Antibody variants against a YCII-related domain-containing protein from Caulobacteraceae

The target, a YCII-related domain-containing protein: MADFIYLMHEAEPADPAVWEAYINGLNEKGVLRGGSAIGKGVCLRKDGAAPPISHHIVGYLRIEVADMAAAQALLASNPVYEAGGVIEVRELPRAIGPAQD

The starting antibody Fv, with heavy (HC) and light (LC) chains each numbered sequentially: VH: EVQLVQSGAEVKKPGASVKVSCKASGYNFKLHSMHWVRQAPGQGLEWIGYIIPKIDLTTYARKFQGRVTMTADTSTSTVYMELSSLRSEDTAVYYCARFSAFRGDGKGYWGQGTLVTVSS VL: DVQVTQSPSSLSASVGDRVTITCRSSQSVQGFFVYKGLSWYLHKPGKAPQLLIYEVSKRASGVPDRFSGSGSGTDFTLTISSLQPEDFATYYCQQSDSAPYTFGQGTKVEIK

Folding the sequences together gives this model.
């Protein structure tokens, strides 16, 4: 099993019922580990100017599945993806020791 | 523009079934839920359920579970709500609705309503 | 199931009055991404319901600025800052954070 993050890029708002159906589907499969909207923020640097935030990223979902192909397959029925929006799928490498599920 | 056009009024006897249609246009029909809401005379708004046409997913209010069936025909962009075992208290105006409001649009969309009268 | 309870069930007010209607959800309306599933509708006999407020506080297109929504968690408020004669109607809140997408019982606003 490996950890992945879906970063939803800015898109037109999706139907809440479609989101609920998608999230419920992920939970029924036992693969969802977290998620949230991503809103306002700042980039900070100890000394000097920092770049602007990545304004195009508006939400995330954490998924635990076998591999990248499995992570990509779960984009079926994702509201942003199905509407033609962008989902950035990145692996979250396990850092130190066994993951705590 | 988004339009929801419903089938005409129906008169039914107790124990019968009714099937109300809602034809949608002006948006991506398959990707949005379609909801059904009714209002009986002198009563408030009552949510019945929804269908998501692309995945043929339905969710019904507990009160209607076992008596309501929602279906979609994506080739005609039409949803149907069938209510069986009709009783006099099912007399109501039935609406289809799309609840989402878009940035810049800020509208909910409702059909014109379909009166279903259940009488002996 | 999420239950939504409105208060009061009816009220009488004069033109120009400030009117406040509350809506309580049995579960927190937390939202998903930027969407928070709490809306307010106006309903007059013989007409389809009219959306007034969506996402807690956003006014629907064409809705006068005397209508405002606020709240978070389980407690939400619709305010009409200066009641007009055309505002005589029944008002409903609806939660759409999770199915069933229930409506409140309604609040009938009568003009004295």
């Amino acid at each position: 099993m490996a950890d992945f993050i879906y970063l939803m890029h800015e898109a037109e708002p999706a139907d809440p019922a479609v989101w609920e159906a998608y999230i419920n589907g992920l939970n029924e499969k036992g693969v969802l580990r977290g998620g949230s909207a991503i809103g306002k923020g700042v980039c900070l640097r100890k000394d000097g100017a920092a770049p602007p935030i990545s304004h195009h990223i508006v939400g995330y979902l954490r998924i635990e599945v076998a591999d990248m192909a499995a992570a990509q397959a779960l984009l079926a029925s994702n509201p942003v993806y199905e509407a033609g929006g962008v989902i950035e799928v990145r692996e979250l490498p396990r850092a130190i020791g066994p993951a705590q599920d | 523009e988004v339009q929801l056009v419903q089938s005409g009024a129906e008169v039914k006897k107790p124990g019968a079934s009714v099937k109300v249609s809602c034809k949608a246009s002006g948006y991506n029909f398959k990707l949005h839920s379609m909801h059904w809401v009714r209002q009986a005379p002198g009563q408030g708004l009552e949510w019945i359920g929804y269908i998501i046409p692309k995945i043929d997913l339905t969710t019904y209010a507990r009160k209607f579970q076992g008596r309501v069936t929602m279906t979609a025909d994506t080739s005609t962009s039409t949803v149907y709500m069938e209510l069986s075992s009709l009783r006099s208290e099912d007399t109501a105006v039935y609406y289809c609705a799309r609840f989402s409001a878009f940035r810049g649009d800020g509208k909910g969309y409702w059909g014109q309503g379909t009166l279903v009268t259940v009488s002996s | 199931d999420v239950q939504v309870t409105q208060s009061p069930s009816s009220l009488s007010a004069s033109v120009g009055d400030r009117v406040t209607i509350t809506c309580r959800s049995s579960q927190s309306v937390q939202g998903f991404f930027v969407y928070k599933g709490l809306s307010w509708y106006l309903h007059k006999p013989g007409k389809a319901p009219q959306l007034l407020i969506y996402e807690v506080s956003k006014r629907a297109s064409g809705v006068p600025d005397r209508f405002s929504g606020s709240g978070s968690g389980t407690d939400f408020t619709l305010t009409i800052s200066s009641l007009q004669p055309e505002d005589f109607a029944t008002y409903y809140c609806q939660q759409s954070d999770s199915a069933p997408y229930t409506f409140g019982q309604g609040t009938k606003v009568e003009i004295k």

Every structure and binding outcome described here is a computational prediction, not a measurement.

What happens in round 1 with HC S100P, at a CDR-H3 serine that has no lasting contact with the target?

Prediction: The change is predicted to be helpful, and this variant becomes the reference, the design to beat. The proline only grazes target P16, but HC F102 gains a backbone hydrogen bond to target A14. Proline restricts the backbone and may hold the loop in a suitable shape.

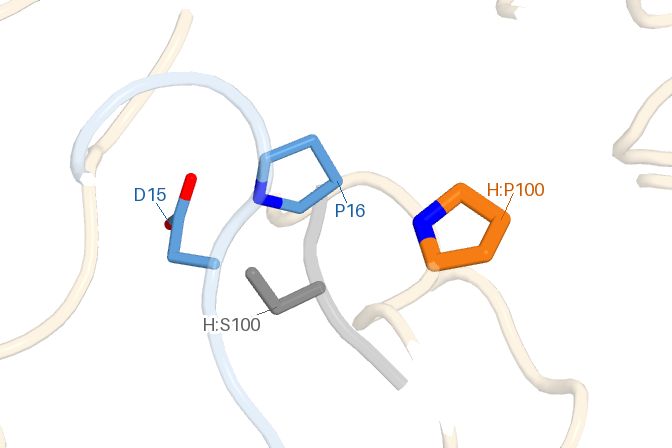
HC S100P beside target D15 and P16, with the old side chain gray, the new one orange and target residues blue. The close-ups each come from a single predicted structure, whose polar contacts are dashed; the text follows the consensus of the predictions, so the two can differ.

HC Y50 in CDR-H2 rests against target A17. How does HC Y50R fare in round 2?

Prediction: It is predicted to be harmless, and the reference stays. Arginine keeps that contact and forms a salt bridge with target E20, while LC A99 and LC Y101 lose their hydrogen bonds to the same glutamate. Gain and loss may cancel.

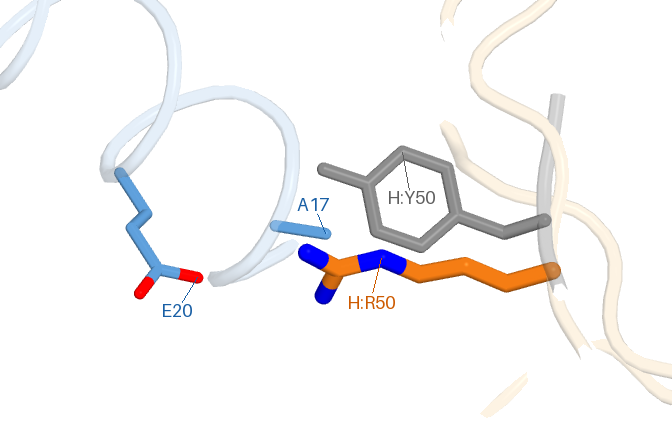
HC Y50R with target A17 and E20.

HC F102 holds target A14 backbone to backbone. What does a larger ring, HC F102W, do in round 3?

Prediction: Predicted binding is about the same, so phenylalanine stays. Tryptophan keeps the hydrogen bond and reaches target W19 and A37, but the added contact brings no evident benefit.

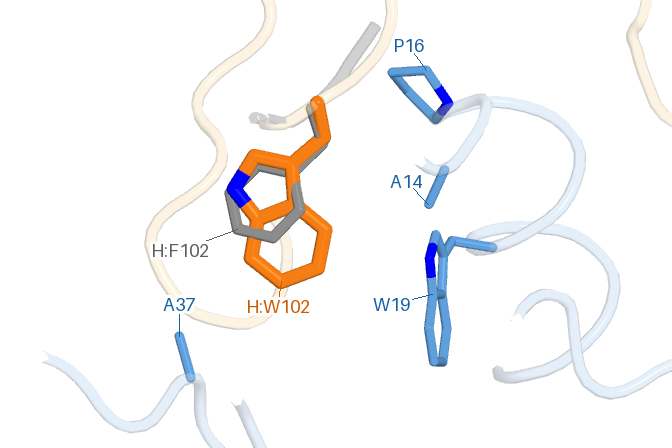
HC F102W with target A14, P16, W19 and A37.

What about HC F102Y + HC G108D in round 4, changing that partner of target A14 along with a glycine that makes no regular contact?

Prediction: The pair is predicted to stabilize the complex, and both changes enter the reference. Tyrosine retains the backbone bond, and aspartate stays off the target. HC R103 gains a hydrogen bond to the backbone of target V58, suggesting a better-seated CDR-H3, though neither change can be credited alone.

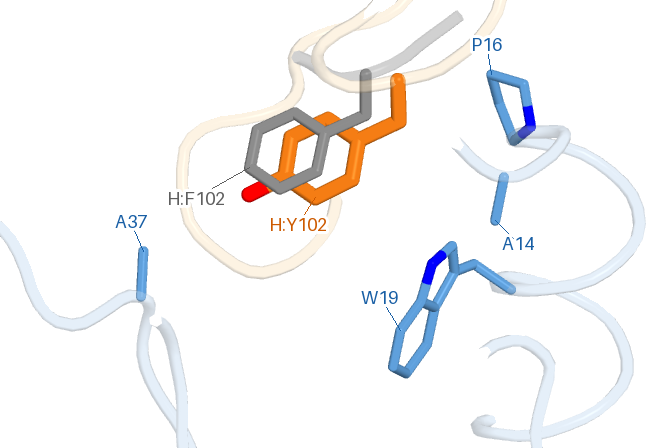
HC F102Y with target A14, P16, W19 and A37.

In CDR-L3, LC S98 brushes target E20, and the backbone of LC A99 hydrogen-bonds to it. What follows from LC S98G + LC A99L in round 5?

Prediction: This is a poorer predicted binder and is set aside. Both new residues only skim target E20, and the hydrogen bond disappears. Glycine's flexibility or leucine's bulk may unsettle the loop.

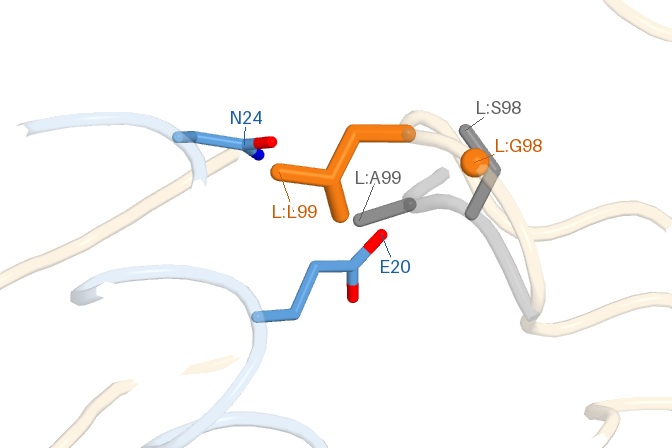
LC S98G + LC A99L with target E20 and N24.

HC K54 in CDR-H2 lies against target E82 and forms a salt bridge with it. Where does HC K54L lead in round 6?

Prediction: It gives a better predicted binder, the new reference. Leucine gives up the salt bridge and contacts target S77 and E82. An exposed salt bridge often contributes little, and removing lysine may spare the cost of partly burying its charge.

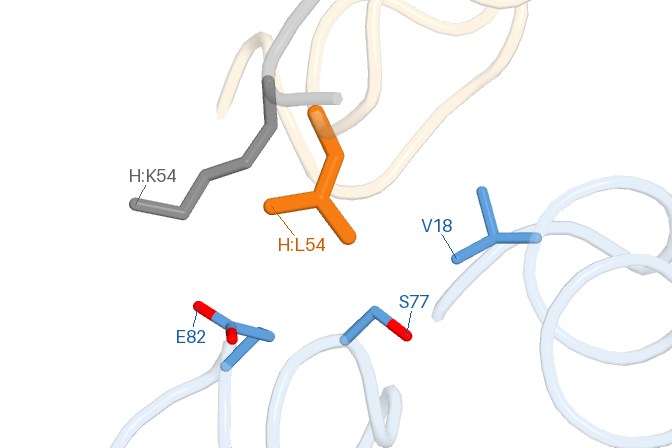
HC K54L with target V18, S77 and E82.

HC Y102 now leans on target W19 besides bonding to target A14. What does HC Y102G do in round 7?

Prediction: It is predicted to destabilize the complex greatly and is dropped. Glycine keeps neither contact, the antibody shifts, and some CDR-H1 and CDR-L1 contacts vanish. Even a backbone bond probably depends on a side chain to keep the loop in place.

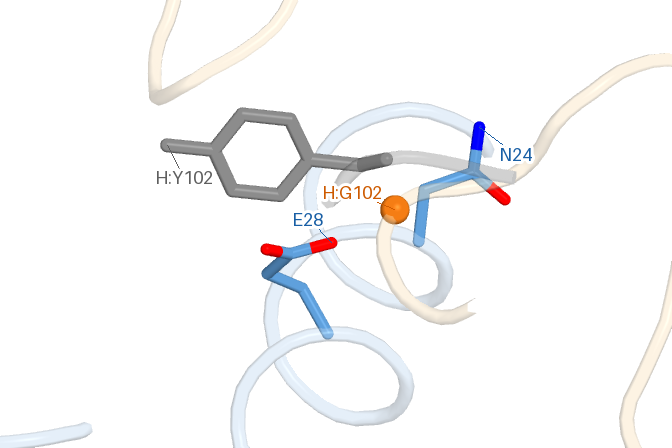
HC Y102G near target N24 and E28, with the old binder laid onto the new pose.

HC L31 in CDR-H1 touches target E82 and A83 and shares a backbone hydrogen bond with target D15. How does its isomer compare in round 8, HC L31I?

Prediction: The swap is predicted to be harmless, leaving the reference as it is. Isoleucine preserves the packing without the hydrogen bond, which suggests that this bond is dispensable.

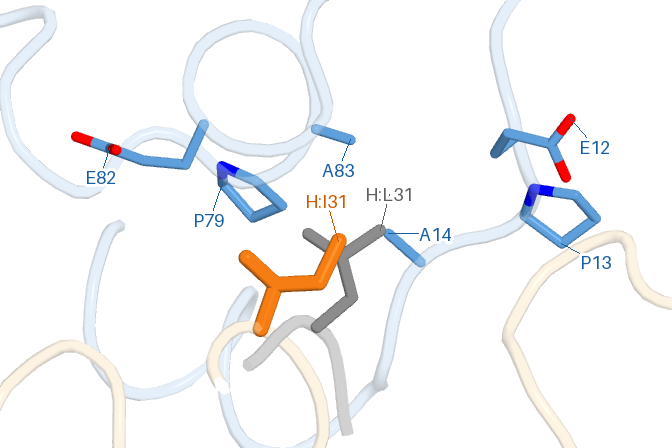
HC L31I with target E12, A14, E82 and A83.

Next door, HC H32 sits against target A14 and D15. What comes of HC H32V in round 9?

Prediction: The change is predicted to be harmful, so histidine remains. Valine scarcely reaches target D15, and LC F32 loses contact with target I23. The short, branched side chain probably cannot cover this target loop as the polar ring does.

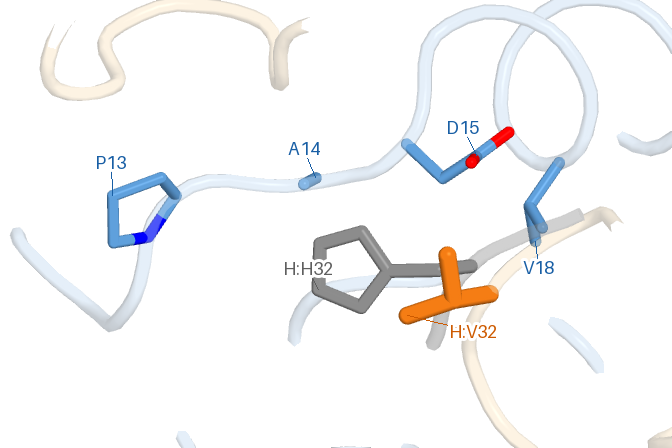
HC H32V with target P13, A14, D15 and V18.

HC A101 meets target P13, while LC Y35 meets target P16. How does round 10 go with HC A101S + LC Y35K?

Prediction: The result is a far poorer predicted binder and is not kept. Serine still meets target P13, but lysine makes no lasting contact, and two CDR-L1 neighbors lose contacts too. Aromatic rings stack well on proline, so losing tyrosine is the likelier cause, although the pairing leaves that unproven.

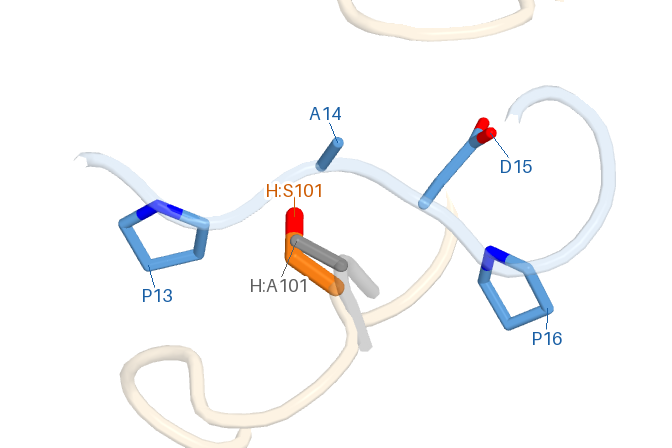
HC A101S with target P13, A14, D15 and P16.

LC F32 nestles among target P16, W19 and I23. What if round 11 changes it together with the alanine beside target P13, as HC A101I + LC F32L?

Prediction: The pair is predicted to destabilize the complex, and the reference holds. Isoleucine spreads over target P13, D15 and P16, while HC H32 loses target D15. Leucine touches target W19 and E20 but misses P16 and I23. Crowding in the heavy chain, thinner coverage of the target helix, or both could be responsible.

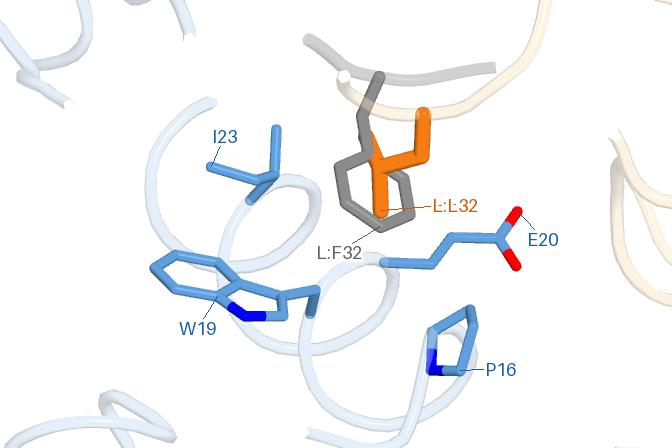
LC F32L with target P16, W19, E20 and I23.

LC V34 lies against target A37. What does a negative charge, LC V34D, do there in round 12?

Prediction: It is predicted to be helpful and joins the reference. Aspartate hardly touches target A37 and gains no new partner, so the contacts do not explain the improvement.

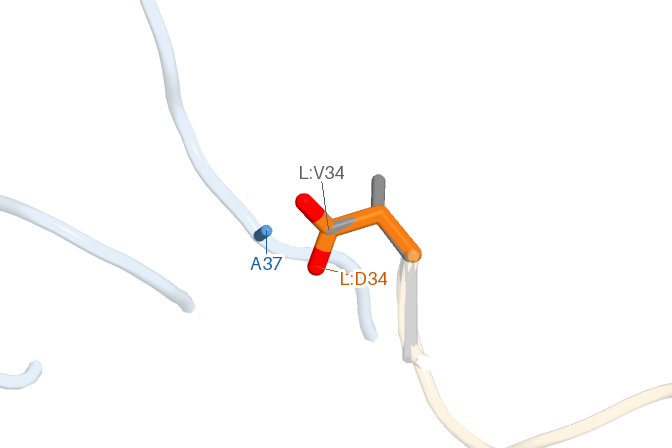
LC V34D with target A37.

HC Y102 still bonds to target A14 and rests on target W19. What happens without its hydroxyl in round 13, HC Y102F?

Prediction: The change is predicted to be harmless, and the reference keeps tyrosine. Phenylalanine holds the backbone bond, though not the contact with target W19. The hydroxyl seems unimportant here, hinting that HC G108D mattered in round 4, although that change is never tested alone.

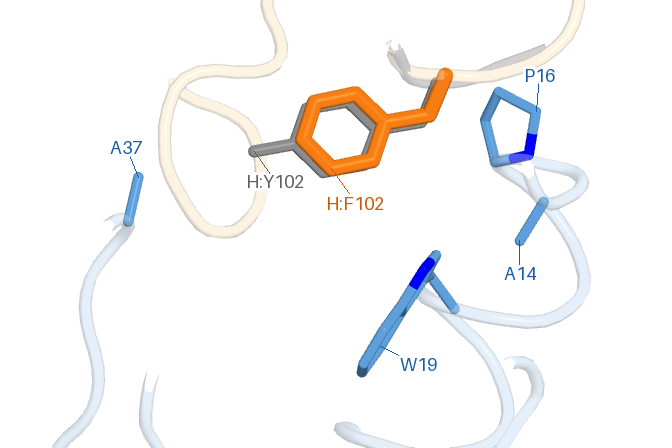
HC Y102F with target A14, P16, W19 and A37.

HC Y50 contacts target A17, and LC Y35 contacts target P16. How does HC Y50V + LC Y35L fare in round 14?

Prediction: Together they are predicted to be harmful and are left behind. The antibody docks differently, with valine on target P16 and leucine on target A21. Since HC position 50 tolerates arginine, the missing LC ring is the stronger suspect, but valine may contribute.

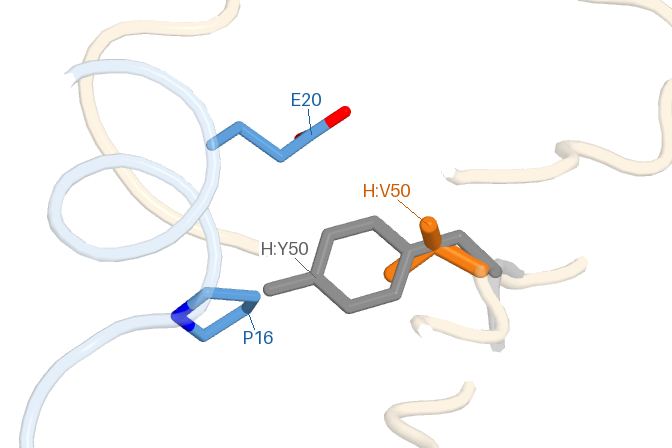
HC Y50V near target P16 and E20, with the old binder laid onto the new pose.

What about HC Y50M + HC L54G in round 15, replacing the tyrosine on target A17 and the leucine on target S77 and E82?

Prediction: This is about as good a predicted binder as the reference, which stands. Methionine keeps the contact with target A17, while glycine loses touch with the target. Unless methionine offsets a loss, round 6 probably owes more to removing lysine than to adding leucine.

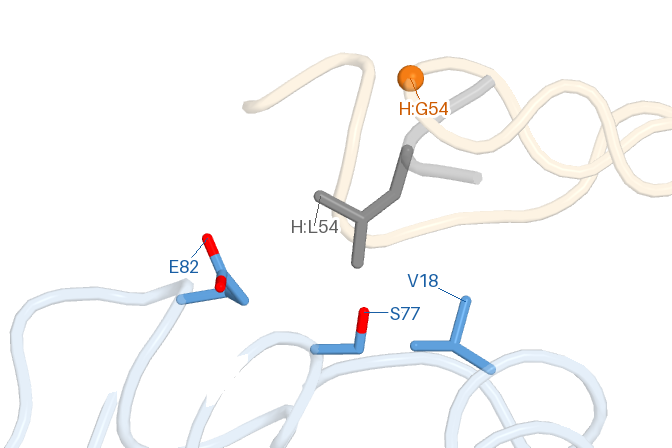
HC L54G with target V18, S77 and E82.

The best design overall is that of round 12, a far better predicted binder than the start. It carries HC K54L + HC S100P + HC F102Y + HC G108D + LC V34D.

Its sequence: VH: EVQLVQSGAEVKKPGASVKVSCKASGYNFKLHSMHWVRQAPGQGLEWIGYIIPLIDLTTYARKFQGRVTMTADTSTSTVYMELSSLRSEDTAVYYCARFPAYRGDGKDYWGQGTLVTVSS VL: DVQVTQSPSSLSASVGDRVTITCRSSQSVQGFFDYKGLSWYLHKPGKAPQLLIYEVSKRASGVPDRFSGSGSGTDFTLTISSLQPEDFATYYCQQSDSAPYTFGQGTKVEIK

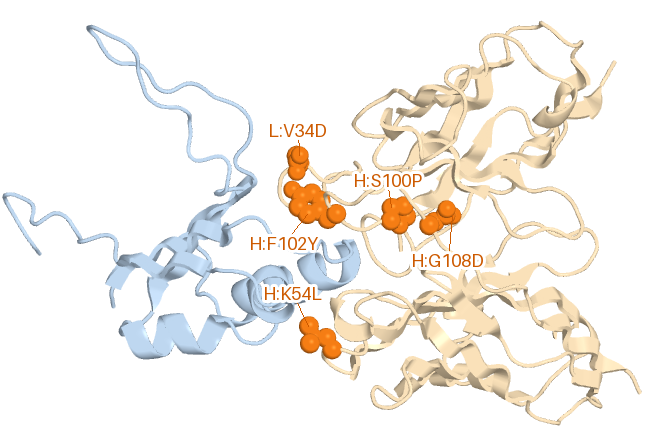
The whole final complex, with the target pale blue, the binder pale orange and side chains that differ from the start as orange spheres.

What, then, does this target want? The predictions favor a heavy chain that follows the target loop from E12 to D15, with an aliphatic residue at HC 31, histidine at HC 32 and an aromatic ring at HC 102, supported by proline at HC 100. They prefer an uncharged residue to lysine at HC 54. HC S33 and HC R103 supply hydrogen bonds, though neither is varied, and HC 50 accepts several long side chains.

In the light chain, the favored designs cover target P16, W19 and I23 with the rings of LC F32, LC Y35 and the unvaried LC F33, and have aspartate at LC 34. The predictions argue against glycine at HC 102 and valine at HC 32. Less certainly, because those changes come in pairs, they also disfavor removing the rings at LC 32 and LC 35, replacing alanine at HC 101, or altering LC S98 and LC A99 together.